Biochemist: The target is a ROK family protein from Streptomyces, possibly a single domain of it: MPNDLVAALDIGGTKIAGALVDGGGGLLTRVQRPTPAREDATRMSAAVDAVLRELTEAPAWTRVAAVGIGSAGPV

The starting nanobody, numbered sequentially along its chain, is: EVQLVESGGGLVQAGGSLRLSCAASGRSLSDAAMGWFRQAPGKERTFVARITHWKGTTYYADSVKGRFTISRDNAKNTVYLQMNSLKPEDTAIYYCAAKVLDPGYGINDYWGQGTQVTVSS

The predicted pose of the binder on its target:
């Protein structure tokens, strides 16, 4: 729906970036945390959860309908 | 399965106060973003107030700031909306809502049945 937001996370090599994204691709509320070592699945899961938990504090969280998690890979 | 039941609505004169309650069952509210929305006849449902689960941060629509207060009591599994200095334009059906982020990152929204608030001039 045009008023719905997506909580989008991008797991990069140095930072995990989270944002709430509107239907036009605009970014609201941005959160970043350092990316832990990728072999440490527990720390990686905790870092993703911490970004999401901060996004849940945003004013616009009530409009969030979905969560998307991606990882930057080689191109 | 979450069930939300609102109570406390009614008829009140302008300038008066009401306190709405939203009792939840089937799940603890302590991990949910809780909110109140309202719908006037012929209009879309609009945001009134929200309280976050982690820090208890509160947000209000501009039209109710300073007059309404959202709070919650996790021991009673209940969310409240204290409405003071009520105006005829506050007349609406008030809905309690819960937004839950599941461990698989699914978003689930739950709504109550609504309670009528009528503010007479």
């Amino acid at each position: 729906m045009p008023n719905d937001l997506v909580a989008a996370l991008d797991i990069g090599g140095t930072k995990i970036a989270g944002a709430l994204v509107d239907g036009g691709g605009g970014l609201l509320t941005r959160v970043q945390r350092p990316t832990p070592a990728r072999e440490d699945a527990t720390r990686m899961s905790a870092a993703v959860d911490a970004v999401l938990r901060e996004l849940t504090e945003a004013p616009a969280w009530t409009r969030v309908a979905a969560v998307g998690i991606g990882s930057a890979g080689p191109v | 399965e979450v069930q939300l039941v609102e109570s406390g609505g009614g008829l009140v004169q302008a300038g008066g106060s009401l306190r709405l309650s939203c009792a939840a069952s089937g799940r603890s509210l302590s991990d949910a973003a809780m909110g109140w929305f309202r719908q006037a006849p012929g209009k879309e449902r609009t945001f009134v107030a929200r309280i976050t689960h982690w820090k208890g941060t509160t947000y209000y629509a501009d039209s109710v700031k300073g007059r309404f207060t959202i709070s919650r009591d996790n021991a009673k599994n209940t969310v409240y909306l204290q409405m003071n200095s009520l105006k005829p334009e506050d007349t609406a059906i008030y809905y309690c809502a819960a937004k839950v982020l599941d461990p698989g990152y699914g978003i689930n929204d739950y709504w109550g049945q609504g309670t009528q608030v009528t503010v007479s001039s």

Structural biologist: Every structure and every effect on binding here comes from computation, not experiment.

Biochemist: Is the nanobody's Y59V variant predicted to lose or gain affinity relative to the starting design, our reference?

Structural biologist: It loses affinity. Y59, in CDR2, hydrogen-bonds to the backbone of target E57 and lies against E57, A58 and P59. Valine, short and without a hydroxyl, reaches only P59, and binder H53 also leaves target T56.

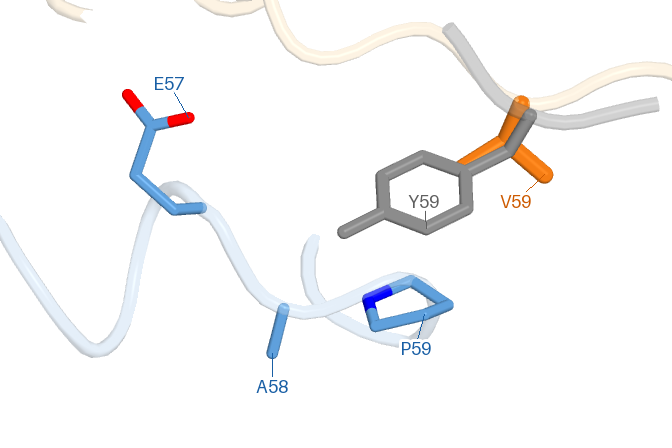
Y59V beside target E57, A58 and P59, with the old side chain gray, the new one orange and target residues blue. Dashes in these pictures mark polar contacts in a single prediction; the description keeps to bonds found in a majority of the models.

Biochemist: Does Y59W retain less predicted affinity than the reference?

Structural biologist: Yes, it retains less. Tryptophan also touches only target P59 and lacks the bond to E57. A large ring apparently cannot replace tyrosine's shape and well-placed hydroxyl.

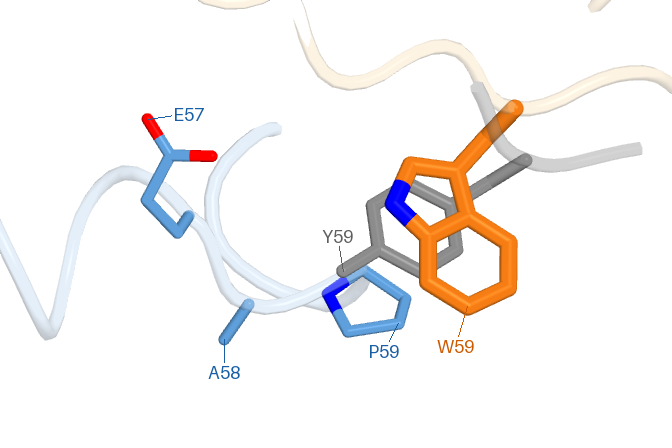
Y59W with target E57, A58 and P59.

Biochemist: In a word or two, what is the computed binding consequence of K55N?

Structural biologist: Steep decline. Either residue at this CDR2 position rests against target E57 and hydrogen-bonds to it through the binder's backbone, so the contacts don't explain the drop. Lysine's positive charge may matter near that glutamate.

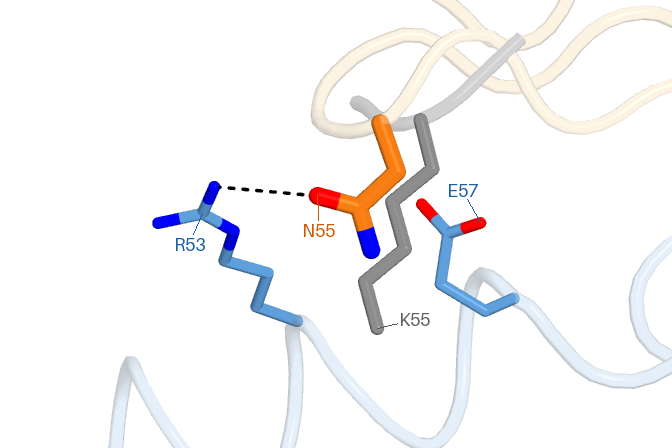
K55N with target R53 and E57.

Biochemist: Does T57K give the target a stronger predicted partner than the reference?

Structural biologist: No, a roughly equivalent one, so the reference stays. T57, in CDR2, hydrogen-bonds to target E57, whereas lysine only grazes it. Perhaps attraction between opposite charges offsets the lost bond.

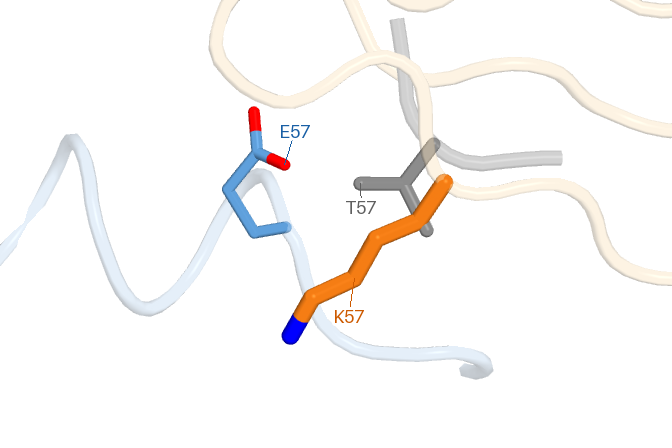
T57K with target E57.

Biochemist: Does Y105K lose or gain affinity in the model?

Structural biologist: It loses a great deal. Y105, in CDR3, hydrogen-bonds to target D49 and sets its ring against the hydrophobic L52, V67 and I69. Lysine might suit the aspartate yet cover that patch poorly, but the variant cannot be placed reliably, so its contacts are unknown.

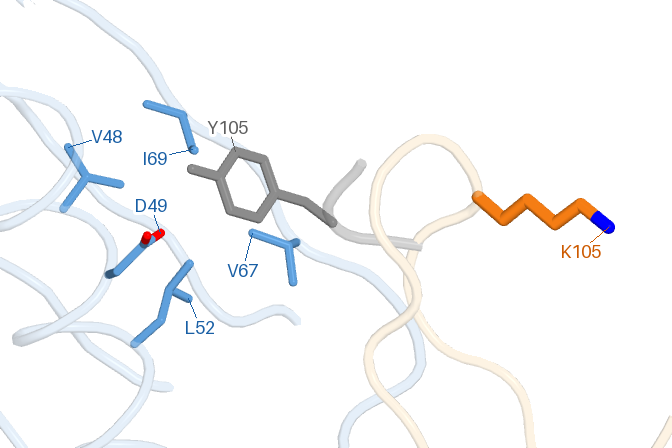
Y105K laid onto the earlier design's pose, with target V48, D49, L52, V67 and I69.

Biochemist: Is R50Y expected to retain less affinity than the reference?

Structural biologist: No, it holds more and becomes the reference. R50, in CDR2, hydrogen-bonds to the target backbone at T56 and A58 and leans on W61 and T62. Tyrosine keeps all but the A58 bond, and its ring plausibly suits W61 better than a charged group does. Elsewhere, binder F37 now meets target M1, and binder K99 and D109 hydrogen-bond to target N3, although binder I107 leaves V64.

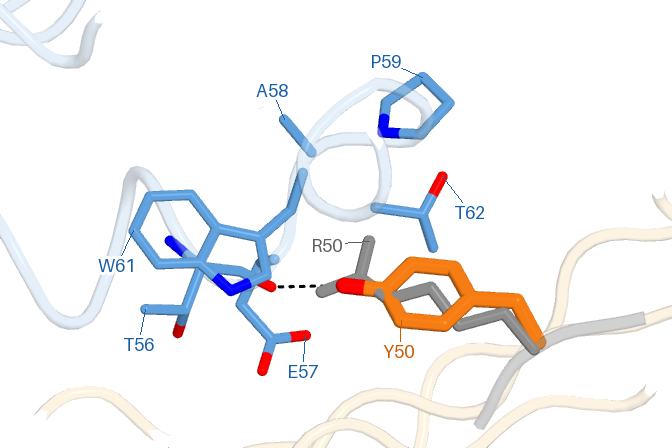
R50Y with target T56, A58, W61 and T62.

Biochemist: Briefly, what is the predicted effect of D109H on binding?

Structural biologist: A large decline. Histidine at this CDR3 position gives up aspartate's hydrogen bond to target N3 and merely brushes V64 and A65. Binder K99 loses its bond to N3 too, while I107 regains V64. The small carboxylate seems to organize the polar contacts around N3.

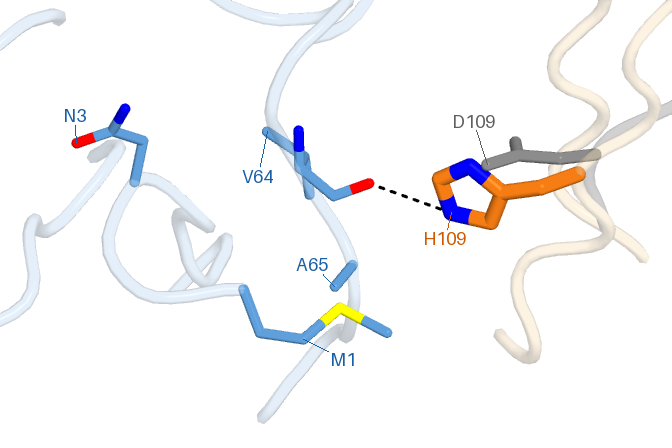
D109H with target M1, N3, V64 and A65.

Biochemist: Does Y50F make a stronger partner than the reference, as modelled?

Structural biologist: Yes, a stronger one, and the reference now carries F50. Removing the hydroxyl ends the bond to the backbone of target T56, but the ring stays against W61 and T62, and binder K99 picks up target M1. I infer that this site values the ring more than the hydrogen bond.

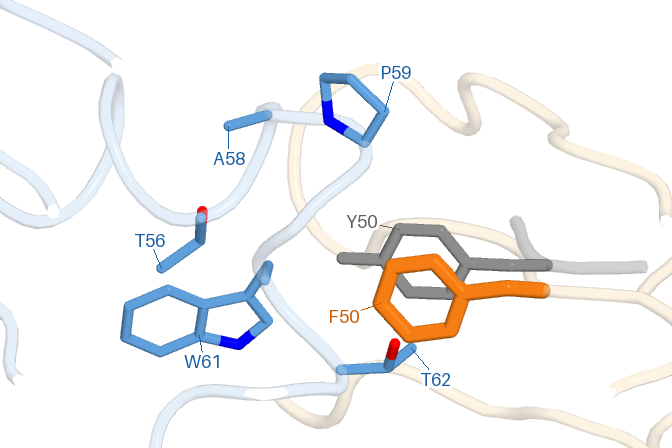
Y50F with target T56, W61 and T62.

Biochemist: For F50L, is a loss or a gain of affinity predicted?

Structural biologist: A loss. Leucine keeps target T62 but touches P59 in place of W61, and binder K99 lets go of M1. Being hydrophobic is apparently insufficient; a flat ring that reaches W61 seems to count.

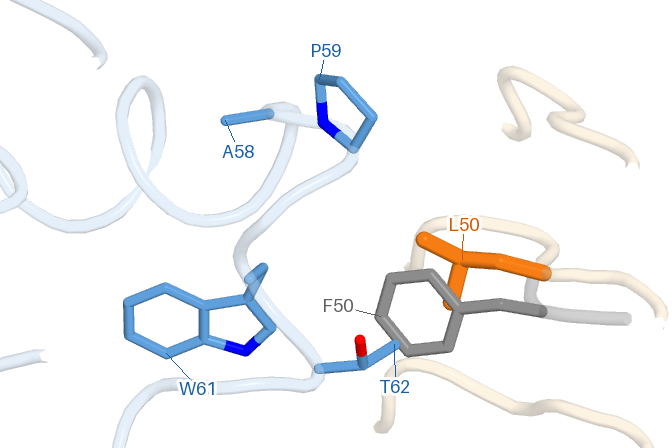
F50L with target P59, W61 and T62.

Biochemist: Does K99Y retain less computed affinity than the reference?

Structural biologist: Yes, far less. K99, in CDR3, runs along target M1, W61 and T62, and hydrogen-bonds to N3 and the backbone of T62 and V64. A rigid tyrosine probably cannot mimic that flexible chain tipped with an amino group, though the variant's placement is too uncertain to tell.

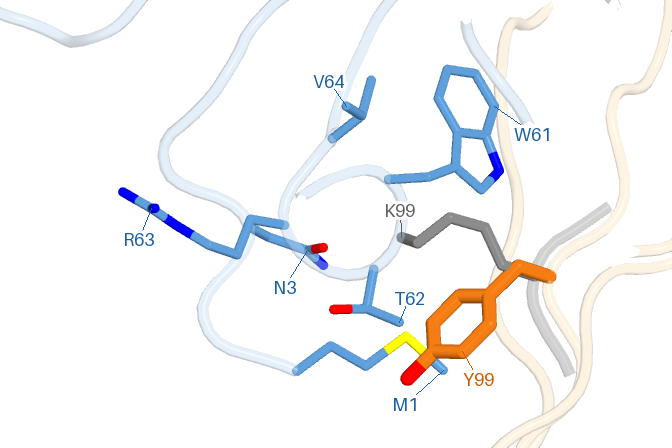
K99Y laid onto the earlier design's pose, with target M1, N3, W61, T62 and V64.

Biochemist: What is the predicted consequence of Y105R for binding?

Structural biologist: Negligible, so Y105 stays. In this reference, tyrosine bonds to target D49 and covers V48, L52, V67 and I69. Arginine gives up V67 and I69 but forms a salt bridge with D49 and hydrogen-bonds to S45. Binder F50 also gains target P59, and I107 gains V64. These gains appear to balance the lost packing. Since lysine fared so badly in an earlier reference, positive charge alone seems inadequate.

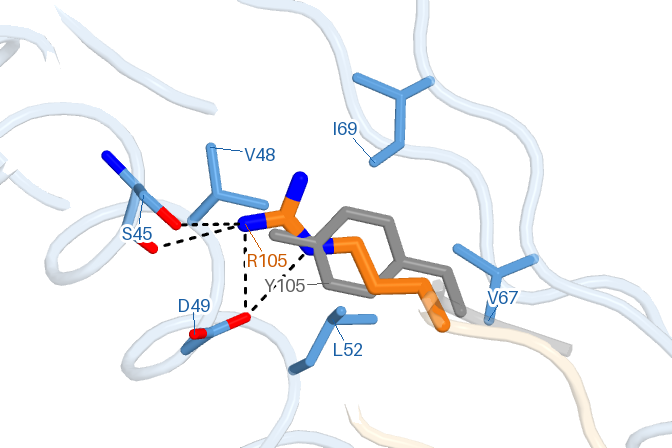
Y105R with target S45, V48, D49, L52, V67 and I69.

Biochemist: Is A33Q predicted to give the target a stronger partner than the reference?

Structural biologist: No, a weaker one. A33, in CDR1, hardly reaches target W61, and glutamine does press against it. However, binder H53 loses target T56, and K99 loses M1 and its bond to N3. The extra bulk may unsettle neighboring contacts.

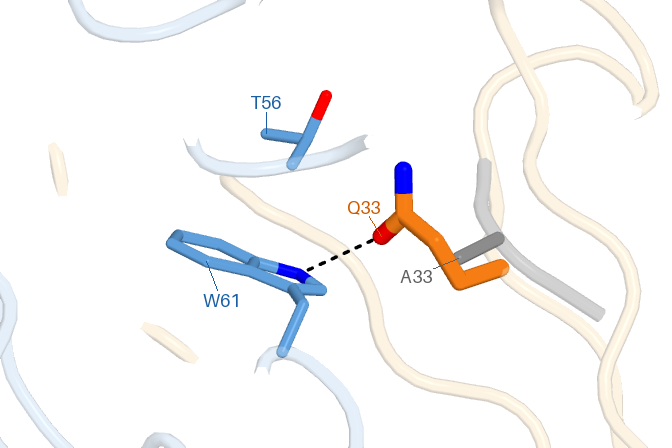
A33Q with target T56 and W61.

Biochemist: Does D109E lose or gain predicted affinity?

Structural biologist: It loses affinity. Like aspartate in this reference, glutamate touches target M1 and hydrogen-bonds to N3. Only binder H53's contact with target T56 disappears, so the contacts offer little explanation. The longer chain may fit less comfortably despite having the same charge.

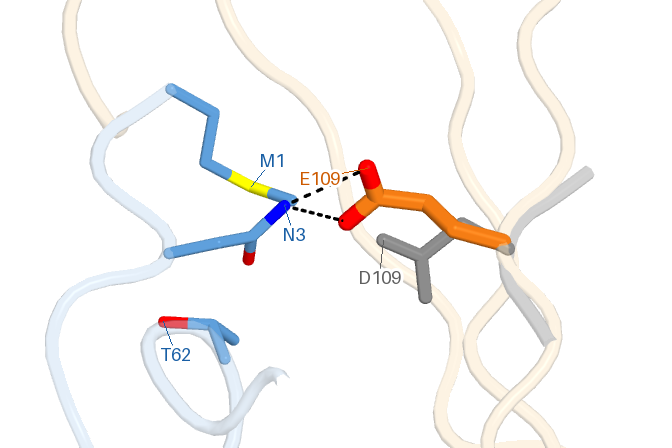
D109E with target M1, N3 and T62.

Biochemist: Does Y105V retain less affinity than the reference in the prediction?

Structural biologist: Yes, it retains less. Tyrosine spans target D49 and the adjoining hydrophobic patch, while valine makes no consistent contact with the target, presumably because it is too short. Binder I107 gains target V64, but H53 loses T56.

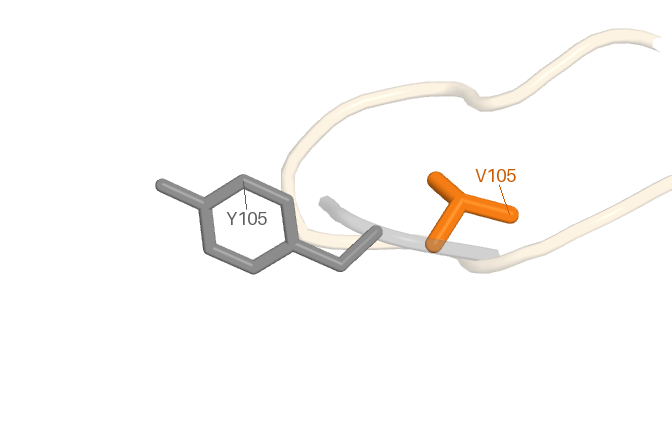
Y105V with the old binder laid onto the new pose and no target residue close enough to draw.

Biochemist: In short, what is the modelled binding consequence of A97I?

Structural biologist: Sharp decline. A97, at the base of CDR3, only skims target M1, and isoleucine finds no lasting contact. Binder F37 and K99 both lose M1, and H53 loses target T56. A branched side chain probably crowds the surface that receives M1.

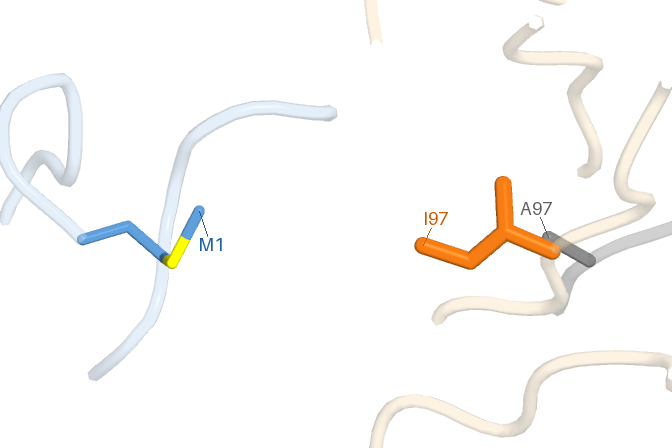
A97I with target M1.

Biochemist: Does Y59K give a stronger predicted partner than the reference?

Structural biologist: No, a weaker one. Lysine keeps target P59 but loses A58 and the bond to E57's backbone. Binder T57 also loses its bond to E57, while H53 and W54 part from target T56 and E54, respectively. Tyrosine may help seat the whole of CDR2.

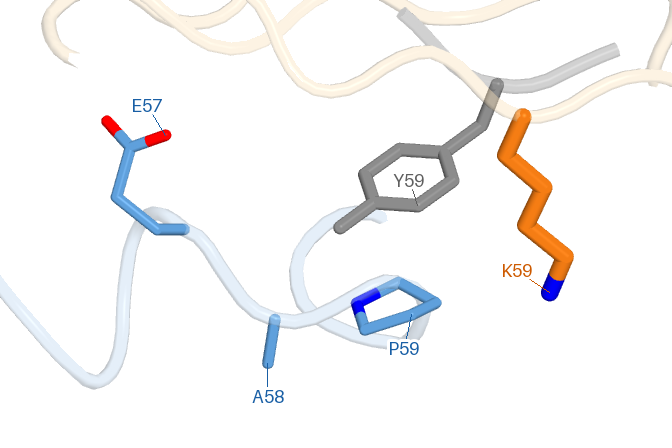
Y59K with target E57, A58 and P59.

Biochemist: Which design is best overall?

Structural biologist: The one carrying R50F, reached through R50Y and then Y50F. It is predicted to bind far better than the start, with a confidently modelled interface.

Its sequence is: EVQLVESGGGLVQAGGSLRLSCAASGRSLSDAAMGWFRQAPGKERTFVAFITHWKGTTYYADSVKGRFTISRDNAKNTVYLQMNSLKPEDTAIYYCAAKVLDPGYGINDYWGQGTQVTVSS

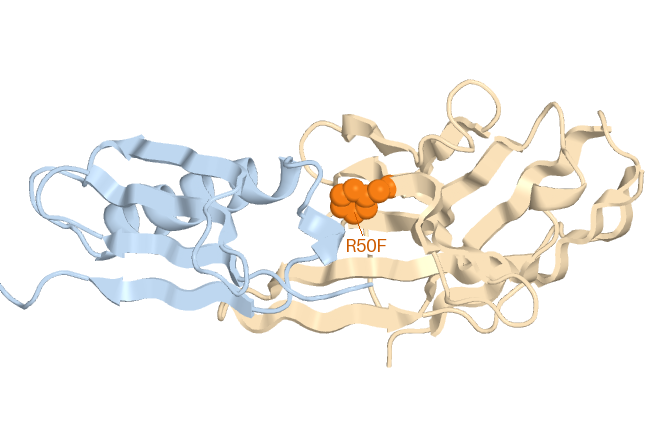
The final complex, with the target pale blue, the binder pale orange and the side chain that differs from the start as orange spheres.

Biochemist: What does this target want from a binder?

Structural biologist: The predictions favor an aromatic ring at binder position 50 against target W61 and T62, with phenylalanine ahead of tyrosine. CDR2 gathers around target E57, where Y59 is preferred for reaching the backbone and K55 is preferred over asparagine. Binder position 57 accepts threonine or lysine.

In CDR3, they favor K99 for the target backbone at T62 and V64, and the short, acidic D109 beside it at target N3. Position 105 needs to reach both target D49 and nearby hydrophobic residues, which tyrosine and arginine manage about equally well. Binder L101 and I107 add packing around target W61, though neither is varied here.

They argue against enlarging binder A33 or A97, replacing K99 with a rigid ring, putting histidine or glutamate at 109, and using lysine or valine at 105. An added hydrogen bond or a promising charge appears to count for less than a shape that preserves the surrounding contacts.